The target was a NusG-like N-terminal domain-containing protein from Flavobacteriales, possibly one domain of a longer chain. The binder was a 121-residue nanobody, numbered here sequentially rather than by an antibody scheme.

Target: MSPKNITASWLVLYVKRQNEKKVQERLEALGITCYLPTITVVRQWSDRKKKLQIPAVSGVVFVQLTPEDKHIVFDVPGVVRYLFMDGAVAQVPHHEIETMQAHLAGKGQIDQTKYQKGAEIFLPAFDATGIISKISAHHFWVQLPDSGLTVCLRAA

Starting nanobody: QVQLVESGGGLVQAGGSLRLSCAASGFTSDRYRMYWYRQAPGKEREWVAAILGSIGYIRYADSVKGRFTISRDNAKNTVYLQMNSLKPEDTAVYYCNVKIQEGPLYPYEYWGQGTQVTVSA

The predicted pose of the binder on its target:
């Protein structure tokens, strides 16, 4: 029989906050390819600074599954639900995942001094325009209106 | 080249047992997702059982729980479906299916040719 490639699409899986890495590891043990986008933050730790990796998209893990397999994730503790758009499970093209990876590696940082809460901003990593919902010294948060996702990105 | 060959089908009386095998070749990882599906005449293909990933996590459809047992032998790259207490409604062509990711971009899906199971009243 000739092999058939599965169309590479990514689904958006909501997970319990602070469980993103554990869920990713559990899903990978089932043979499911996952992507957990992270950013590096610096926190004061007693009398020194410590670098930490936190999720760039709050409570989200991206999974590479066909729609007929979408239910297998619910056997994993910490999984909540899929993101739906227009009555169907939301799908993210593979190239948008690759773009996100490149931007989170420090490419294409955004100058936050040009933006304020409520402003629209195009996010190349997501091929989407969103609304800035929160700004901090080193990060800003963008809500993507079509998906309802909130994305945390590094500020310049 | 991934190939899947099912065997073990046949004719059996209700209440009887059969053991299906799916011999896989062309991959070297136990990180795959292996499924059994079945399709009765005039019906859509339905999922039956799965053995998933390196940990071998097992799932069954409700209609077969307690009667069917999936297992695998990683040394032989073979997955088995032990079918006990067979009923006429289990009559179908049984297909082995595997999903694996060998490259960076696309998972691959492979189907066997199927093996007929017929359960007589």
């Amino acid at each position: 029989m000739s092999p058939k490639n599965i169309t590479a699409s990514w689904l958006v899986l909501y997970v319990k906050r602070q469980n993103e890495k554990k869920v990713q590891e559990r899903l990978e043990a089932l043979g499911i390819t996952c992507y957990l986008p992270t950013i590096t933050v610096v926190r004061q730790w007693s009398d020194r600074k410590k670098k930490l990796q936190i999720p760039a998209v709050s409570g989200v893990v991206f999974v590479q599954l066909t729609p007929e397999d979408k239910h297998i994730v619910f056997d994993v503790p910490g999984v909540v639900r899929y993101l739906f758009m227009d009555g169907a499970v939301a799908q993210v093209p593979h190239h948008e995942i690759e773009t996100m990876q490149a931007h989170l590696a420090g490419k294409g940082q955004i100058d936050q001094t040009k933006y304020q809460k409520g402003a629209e901003i195009f996010l190349p990593a997501f091929d989407a325009t969103g609304i800035i919902s929160k700004i901090s010294a080193h990060h800003f948060w963008v809500q993507l209106p079509d998906s309802g996702l909130t994305v945390c990105l590094r500020a310049a | 080249q991934v190939q899947l060959v099912e065997s073990g089908g046949g004719l059996v009386q209700a209440g009887g047992s059969l053991r299906l095998s799916c011999a896989a070749s062309g991959f070297t990882s136990d990180r795959y997702r292996m499924y059994w599906y079945r399709q009765a005449p005039g019906k859509e293909r339905e999922w039956v059982a799965a053995i998933l990933g390196s940990i071998g996590y097992i799932r069954y459809a409700d209609s077969v729980k307690g009667r069917f047992t999936i297992s695998r032998d990683n040394a032989k790259n073979t997955v088995y479906l032990q079918m006990n207490s067979l009923k006429p409604e289990d009559t179908a062509v049984y297909y082995c299916n595997v999903k694996i990711q060998e490259g960076p971009l696309y998972p691959y899906e492979y189907w066997g040719q199927g093996t007929q199971v017929t359960v007589s009243a």

The site spanned a helix end and the following loop at target A29 to T33, a helical stretch carrying D69, I72 and D75, and the N-terminal tail. The nanobody's CDR1 and CDR2 loops covered the first two regions, while CDR3 reached the tail and target Q64 and H94. All structures and binding effects were computed, not measured.

## Variant 1: I55V

I55, in CDR2, lay against target A29 and L30. The predicted result of I55V was a neutral change, and the starting sequence remained the working design. Valine kept the A29 contact and lost L30, suggesting that the extra carbon of isoleucine contributed little.

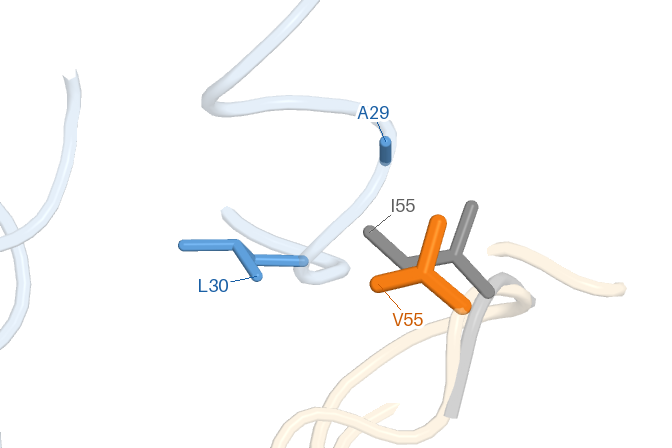
I55V beside target A29 and L30, with the old side chain in gray, the new one in orange and target residues in blue. Dashes in these pictures mark polar contacts in a single prediction; a bond that most other predictions lack is treated as absent in the text.

## Variant 2: Y35S/Q101V/Y108F

Y35 in CDR1 rested on target D69. In CDR3, Q101 hydrogen-bonded to target T33 and Y108 touched target N5. In predicted affinity, this variant came out far behind the working design, and it could not be placed reliably on the target. Lost bulk or lost polar groups may have been responsible, but the three effects could not be separated.

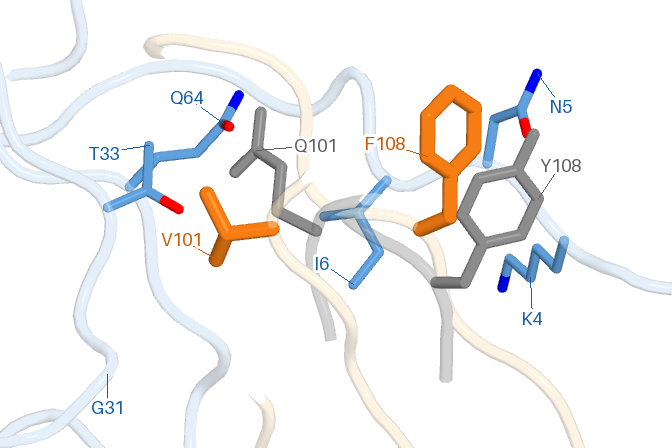
Y108F and Q101V with target K4, N5, I6, G31, T33 and Q64.

## Variant 3: R59F

R59, in CDR2, lay along target I72 and formed a salt bridge with target D75. With R59F, predicted binding went down sharply, leaving no trustworthy model of the complex. Arginine offers both a hydrocarbon stem for isoleucine and a charged tip for aspartate, and phenylalanine probably could not serve both partners.

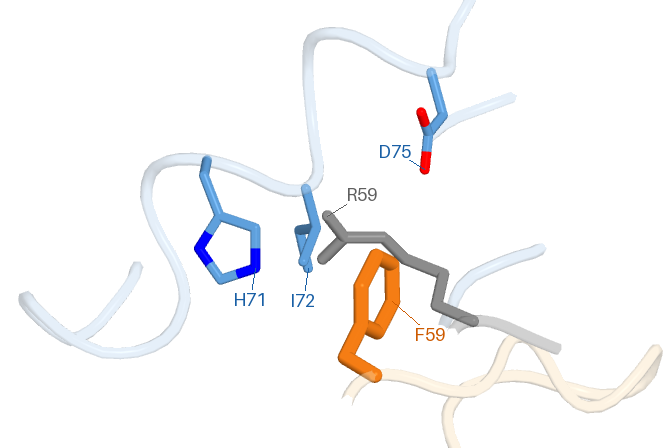
R59F with target H71, I72 and D75.

## Variant 4: L52F

L52, also in CDR2, made a hydrophobic contact with target L30. Given L52F, modelled binding dropped steeply, and the nanobody's position became uncertain. Both side chains are nonpolar, so the likelier problem was shape: a larger, rigid ring may not have fitted.

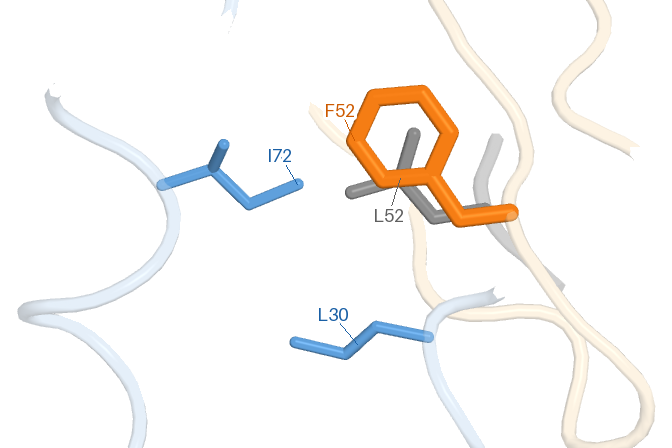
L52F with target L30 and I72.

## Variant 5: R31N/S54R/P107L

R31 in CDR1 only grazed target E28 and G31. S54 in CDR2 shared a backbone hydrogen bond with target A29, and P107 in CDR3 sat against target I6. This variant was predicted to bind more tightly and became the working design.

N31 hydrogen-bonded to the backbone of target E28. R54 kept the backbone bond to A29 and also leaned on that residue. L107 retained the I6 contact and added a backbone hydrogen bond to it, plausibly because leucine has the amide hydrogen that proline lacks. Any of the three could have contributed.

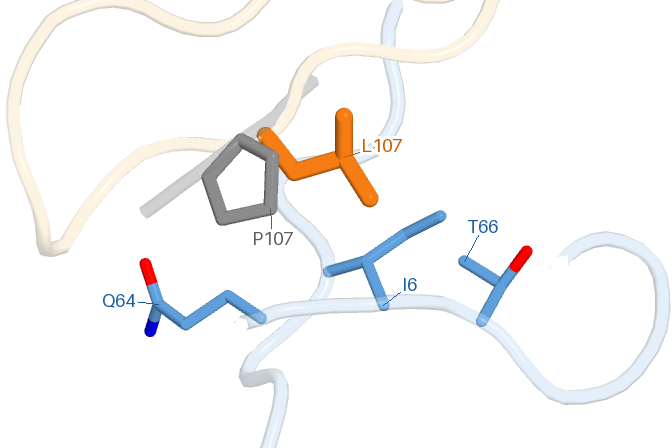
P107L with target I6, Q64 and T66.

## Variant 6: P104A

P104, in CDR3, made only glancing contact with target T33. With P104A, binding was expected to stay level with the working design. Alanine was just as peripheral, and the loop apparently did not depend on proline's rigidity here.

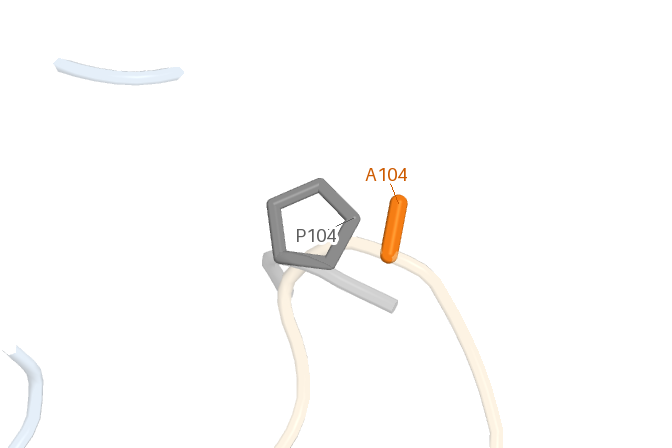
P104A, with the old binder laid onto the new pose and no target residue close enough to draw.

## Variant 7: P104K

The same proline, at the fringe of target T33, was replaced by lysine. The computed verdict on P104K was again neutral, so proline stayed. Lysine also merely brushed T33. Tolerance of both a small side chain and a long, charged one suggested that little was asked of this position.

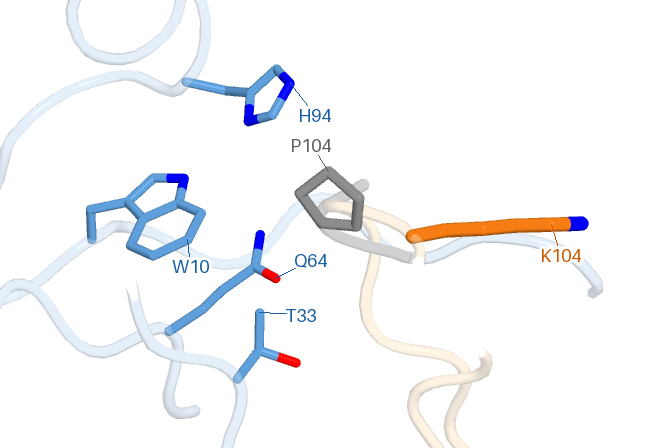
P104K with target W10, T33, Q64 and H94.

## Variant 8: L105E

L105, in CDR3, rested against target H94. The predicted affinity of L105E came out even with the working design, which kept leucine. Glutamate preserved the H94 contact but brought its negative charge near target E98. That repulsion may have been softened by solvent exposure.

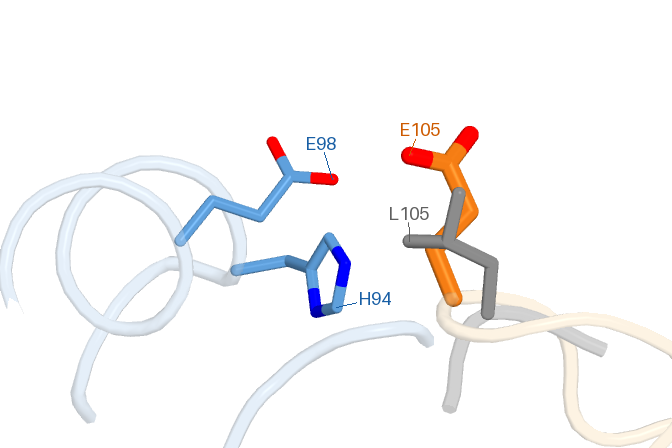
L105E with target H94 and E98.

## Variant 9: R33K/G53S/I55Y

R33 in CDR1 lay across target L30, G31 and I32, hydrogen-bonded to the G31 backbone and formed a salt bridge with D69. In CDR2, G53 shared a backbone hydrogen bond with target L30, and I55 touched target A29 and L30. With these substitutions, predicted binding fell far, and no dependable binding mode emerged.

Lysine keeps arginine's charge but has fewer hydrogen-bonding options, while the other two substitutions added bulk near the target helix end. Any of these could have been disruptive.

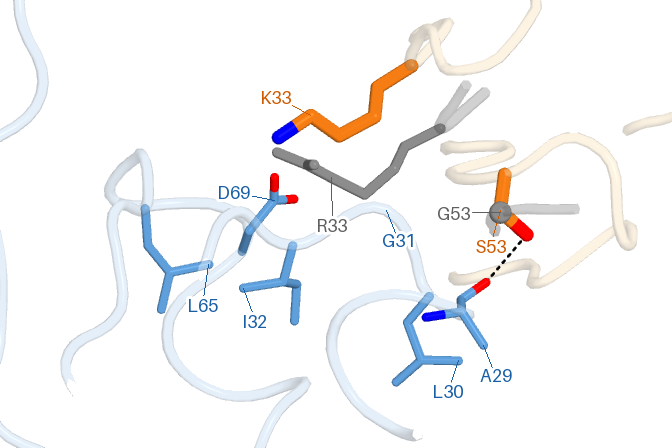
R33K and G53S with target A29, L30, G31, I32, L65 and D69.

## Variant 10: N31M/R59W/Y106T

N31 hydrogen-bonded to the target E28 backbone, R59 engaged target I72 and D75, and Y106 in CDR3 skimmed target N5. Modelled binding dropped heavily, and the complex was too uncertain to read. As in R59F, an aromatic ring had replaced the charged partner of D75. That may have been enough, though the other substitutions were not cleared.

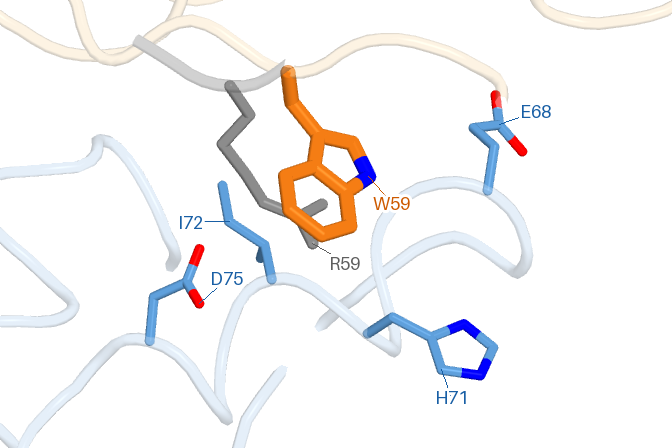
R59W with target E68, H71, I72 and D75.

## Variant 11: N31D/I55L/Y106D

The outgoing residues were N31, bonded to the target E28 backbone, I55, against target A29 and L30, and Y106, lightly touching target N5. This variant was predicted to bind much less tightly than the working design, with no credible placement. Two new aspartates may have been unwelcome at an acid-rich site, and aspartate cannot donate a side-chain hydrogen bond as asparagine does. Leucine's different branching could also have mattered.

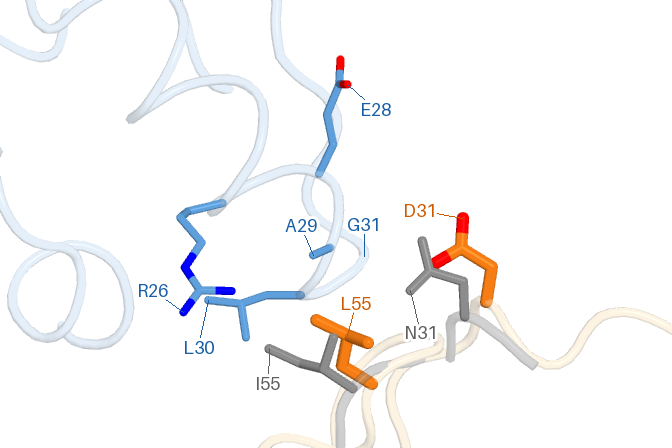
I55L and N31D with target R26, E28, A29, L30 and G31.

## Variant 12: Y110A

Y110, at the end of CDR3, lay against P3 in the target's tail. With Y110A, binding was expected to increase, and this became the working design.

Alanine itself scarcely reached target M1, but contacts shifted elsewhere. Binder K99 met target E68, and binder Q101 hydrogen-bonded to the target Q64 backbone. Binder Y35, L52 and E109 lost their contacts with target D69, L30 and I6, respectively. Removing the ring may have let the nanobody settle differently, although these contacts did not clearly explain the gain.

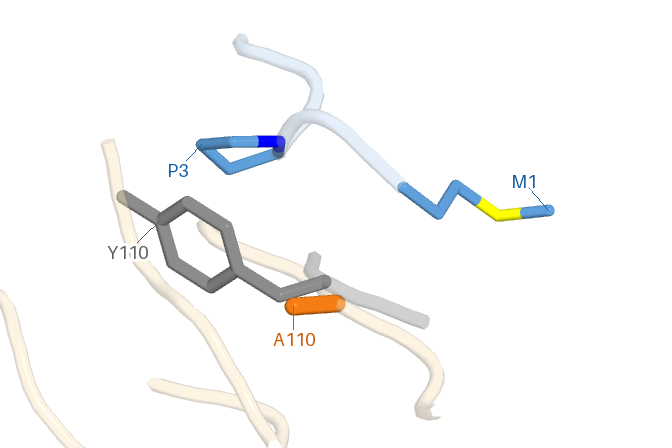
Y110A with target M1 and P3.

## Variant 13: L107T

L107, introduced in variant 5, rested on target I6. L107T was a predicted improvement and was carried forward into the working design.

Threonine gave up I6, hydrogen-bonded to target T33 and Q64, and bonded to Q64 through its backbone too. A small hydroxyl-bearing side chain probably suited this polar pair. Elsewhere, binder Y35 and L52 regained their contacts, and framework R45 formed a salt bridge with target E68. The new K99 and Q101 contacts from variant 12 disappeared, as did one between binder P104 and target H94, so the benefit may have involved the wider rearrangement.

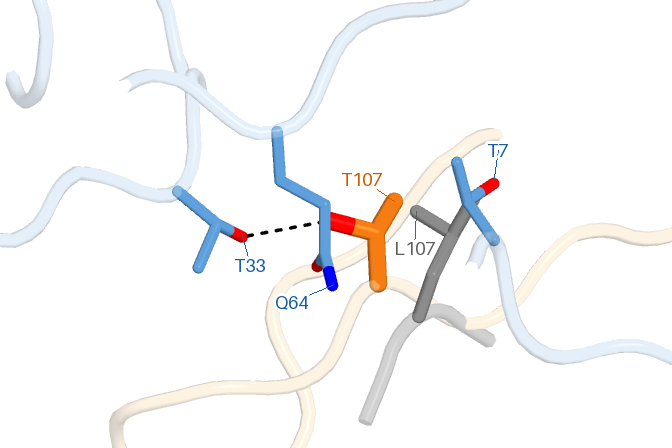
L107T with target T7, T33 and Q64, the old binder laid onto the new pose.

## Variant 14: G53I

G53 joined CDR2 to target L30 through a backbone hydrogen bond. In predicted affinity, G53I came out far behind the working design, and its docking was unreliable. Glycine permits close approach and unusual backbone angles, either of which isoleucine could have prevented. The earlier variant containing G53S was consistent with that reading.

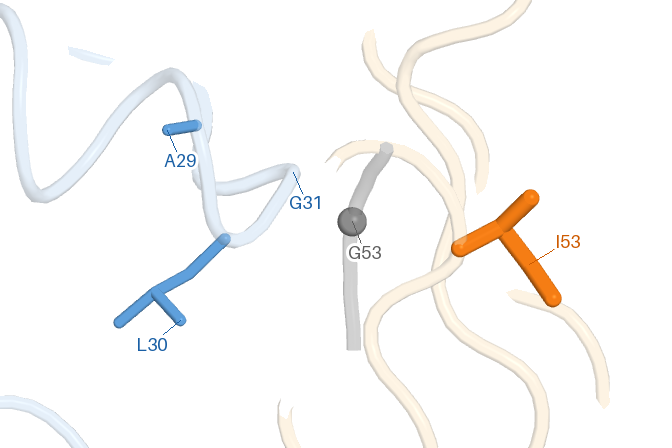
G53I with target A29, L30 and G31, the variant laid onto the earlier design's pose.

## Variant 15: Y57E

Y57, in CDR2, touched target L30 and D75 and hydrogen-bonded to the latter. With Y57E, predicted binding stayed put, and tyrosine was retained.

Glutamate still touched L30 but exchanged D75 for a salt bridge with target R26. Framework W47 gained contact with target H71, binder R59 traded packing against target I72 for a bond to its backbone, and binder R33 lost L30. The gains and losses appeared to cancel.

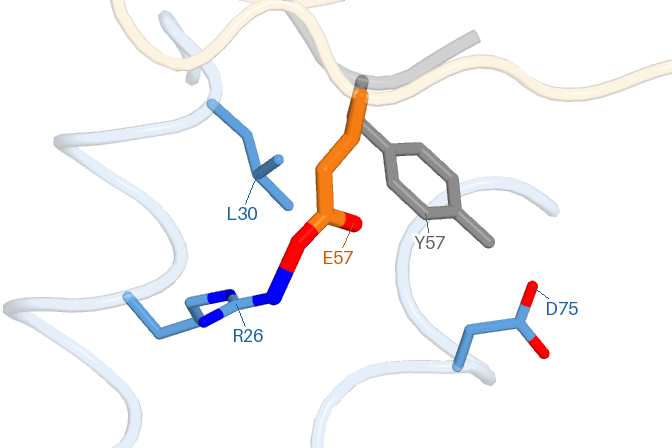
Y57E with target R26, L30 and D75.

## What the target favored

The best design was variant 13, carrying R31N/S54R/P107T/Y110A relative to the start. It was predicted to bind far better than the starting nanobody, with moderate confidence in the modelled interface.

Final nanobody: QVQLVESGGGLVQAGGSLRLSCAASGFTSDNYRMYWYRQAPGKEREWVAAILGRIGYIRYADSVKGRFTISRDNAKNTVYLQMNSLKPEDTAVYYCNVKIQEGPLYTYEAWGQGTQVTVSA

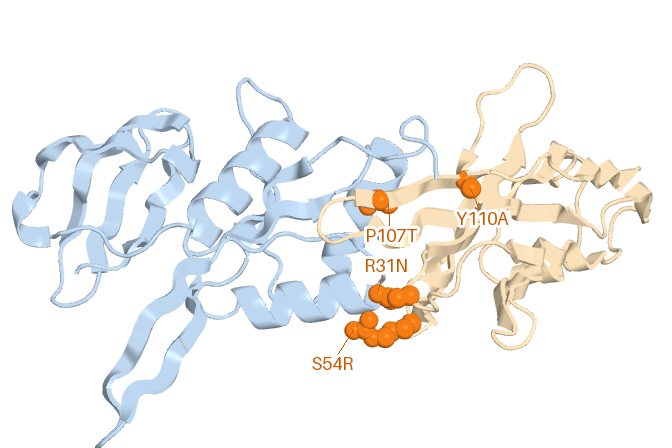
The whole final complex, with the target in pale blue, the binder in pale orange and side chains differing from the start as orange spheres.

The predictions favored a close fit around target L30, with leucine at binder position 52 and glycine at 53. The target's acidic residues were met by positive side chains: binder R59 at D75, R33 at D69 and R45 at E68. Of these, only R59 was tested alone. In CDR3, the models preferred threonine at 107, bonding to target T33 and Q64, and alanine over tyrosine at 110. N31 and R54 belonged to a favorable combination, but their separate worth remained unknown.

Binder positions 57, 104 and 105 tolerated the substitutions tried, and 55 accepted valine. The clearest things to avoid, according to the predictions, were extra bulk at 52 or 53 and an aromatic ring in place of R59.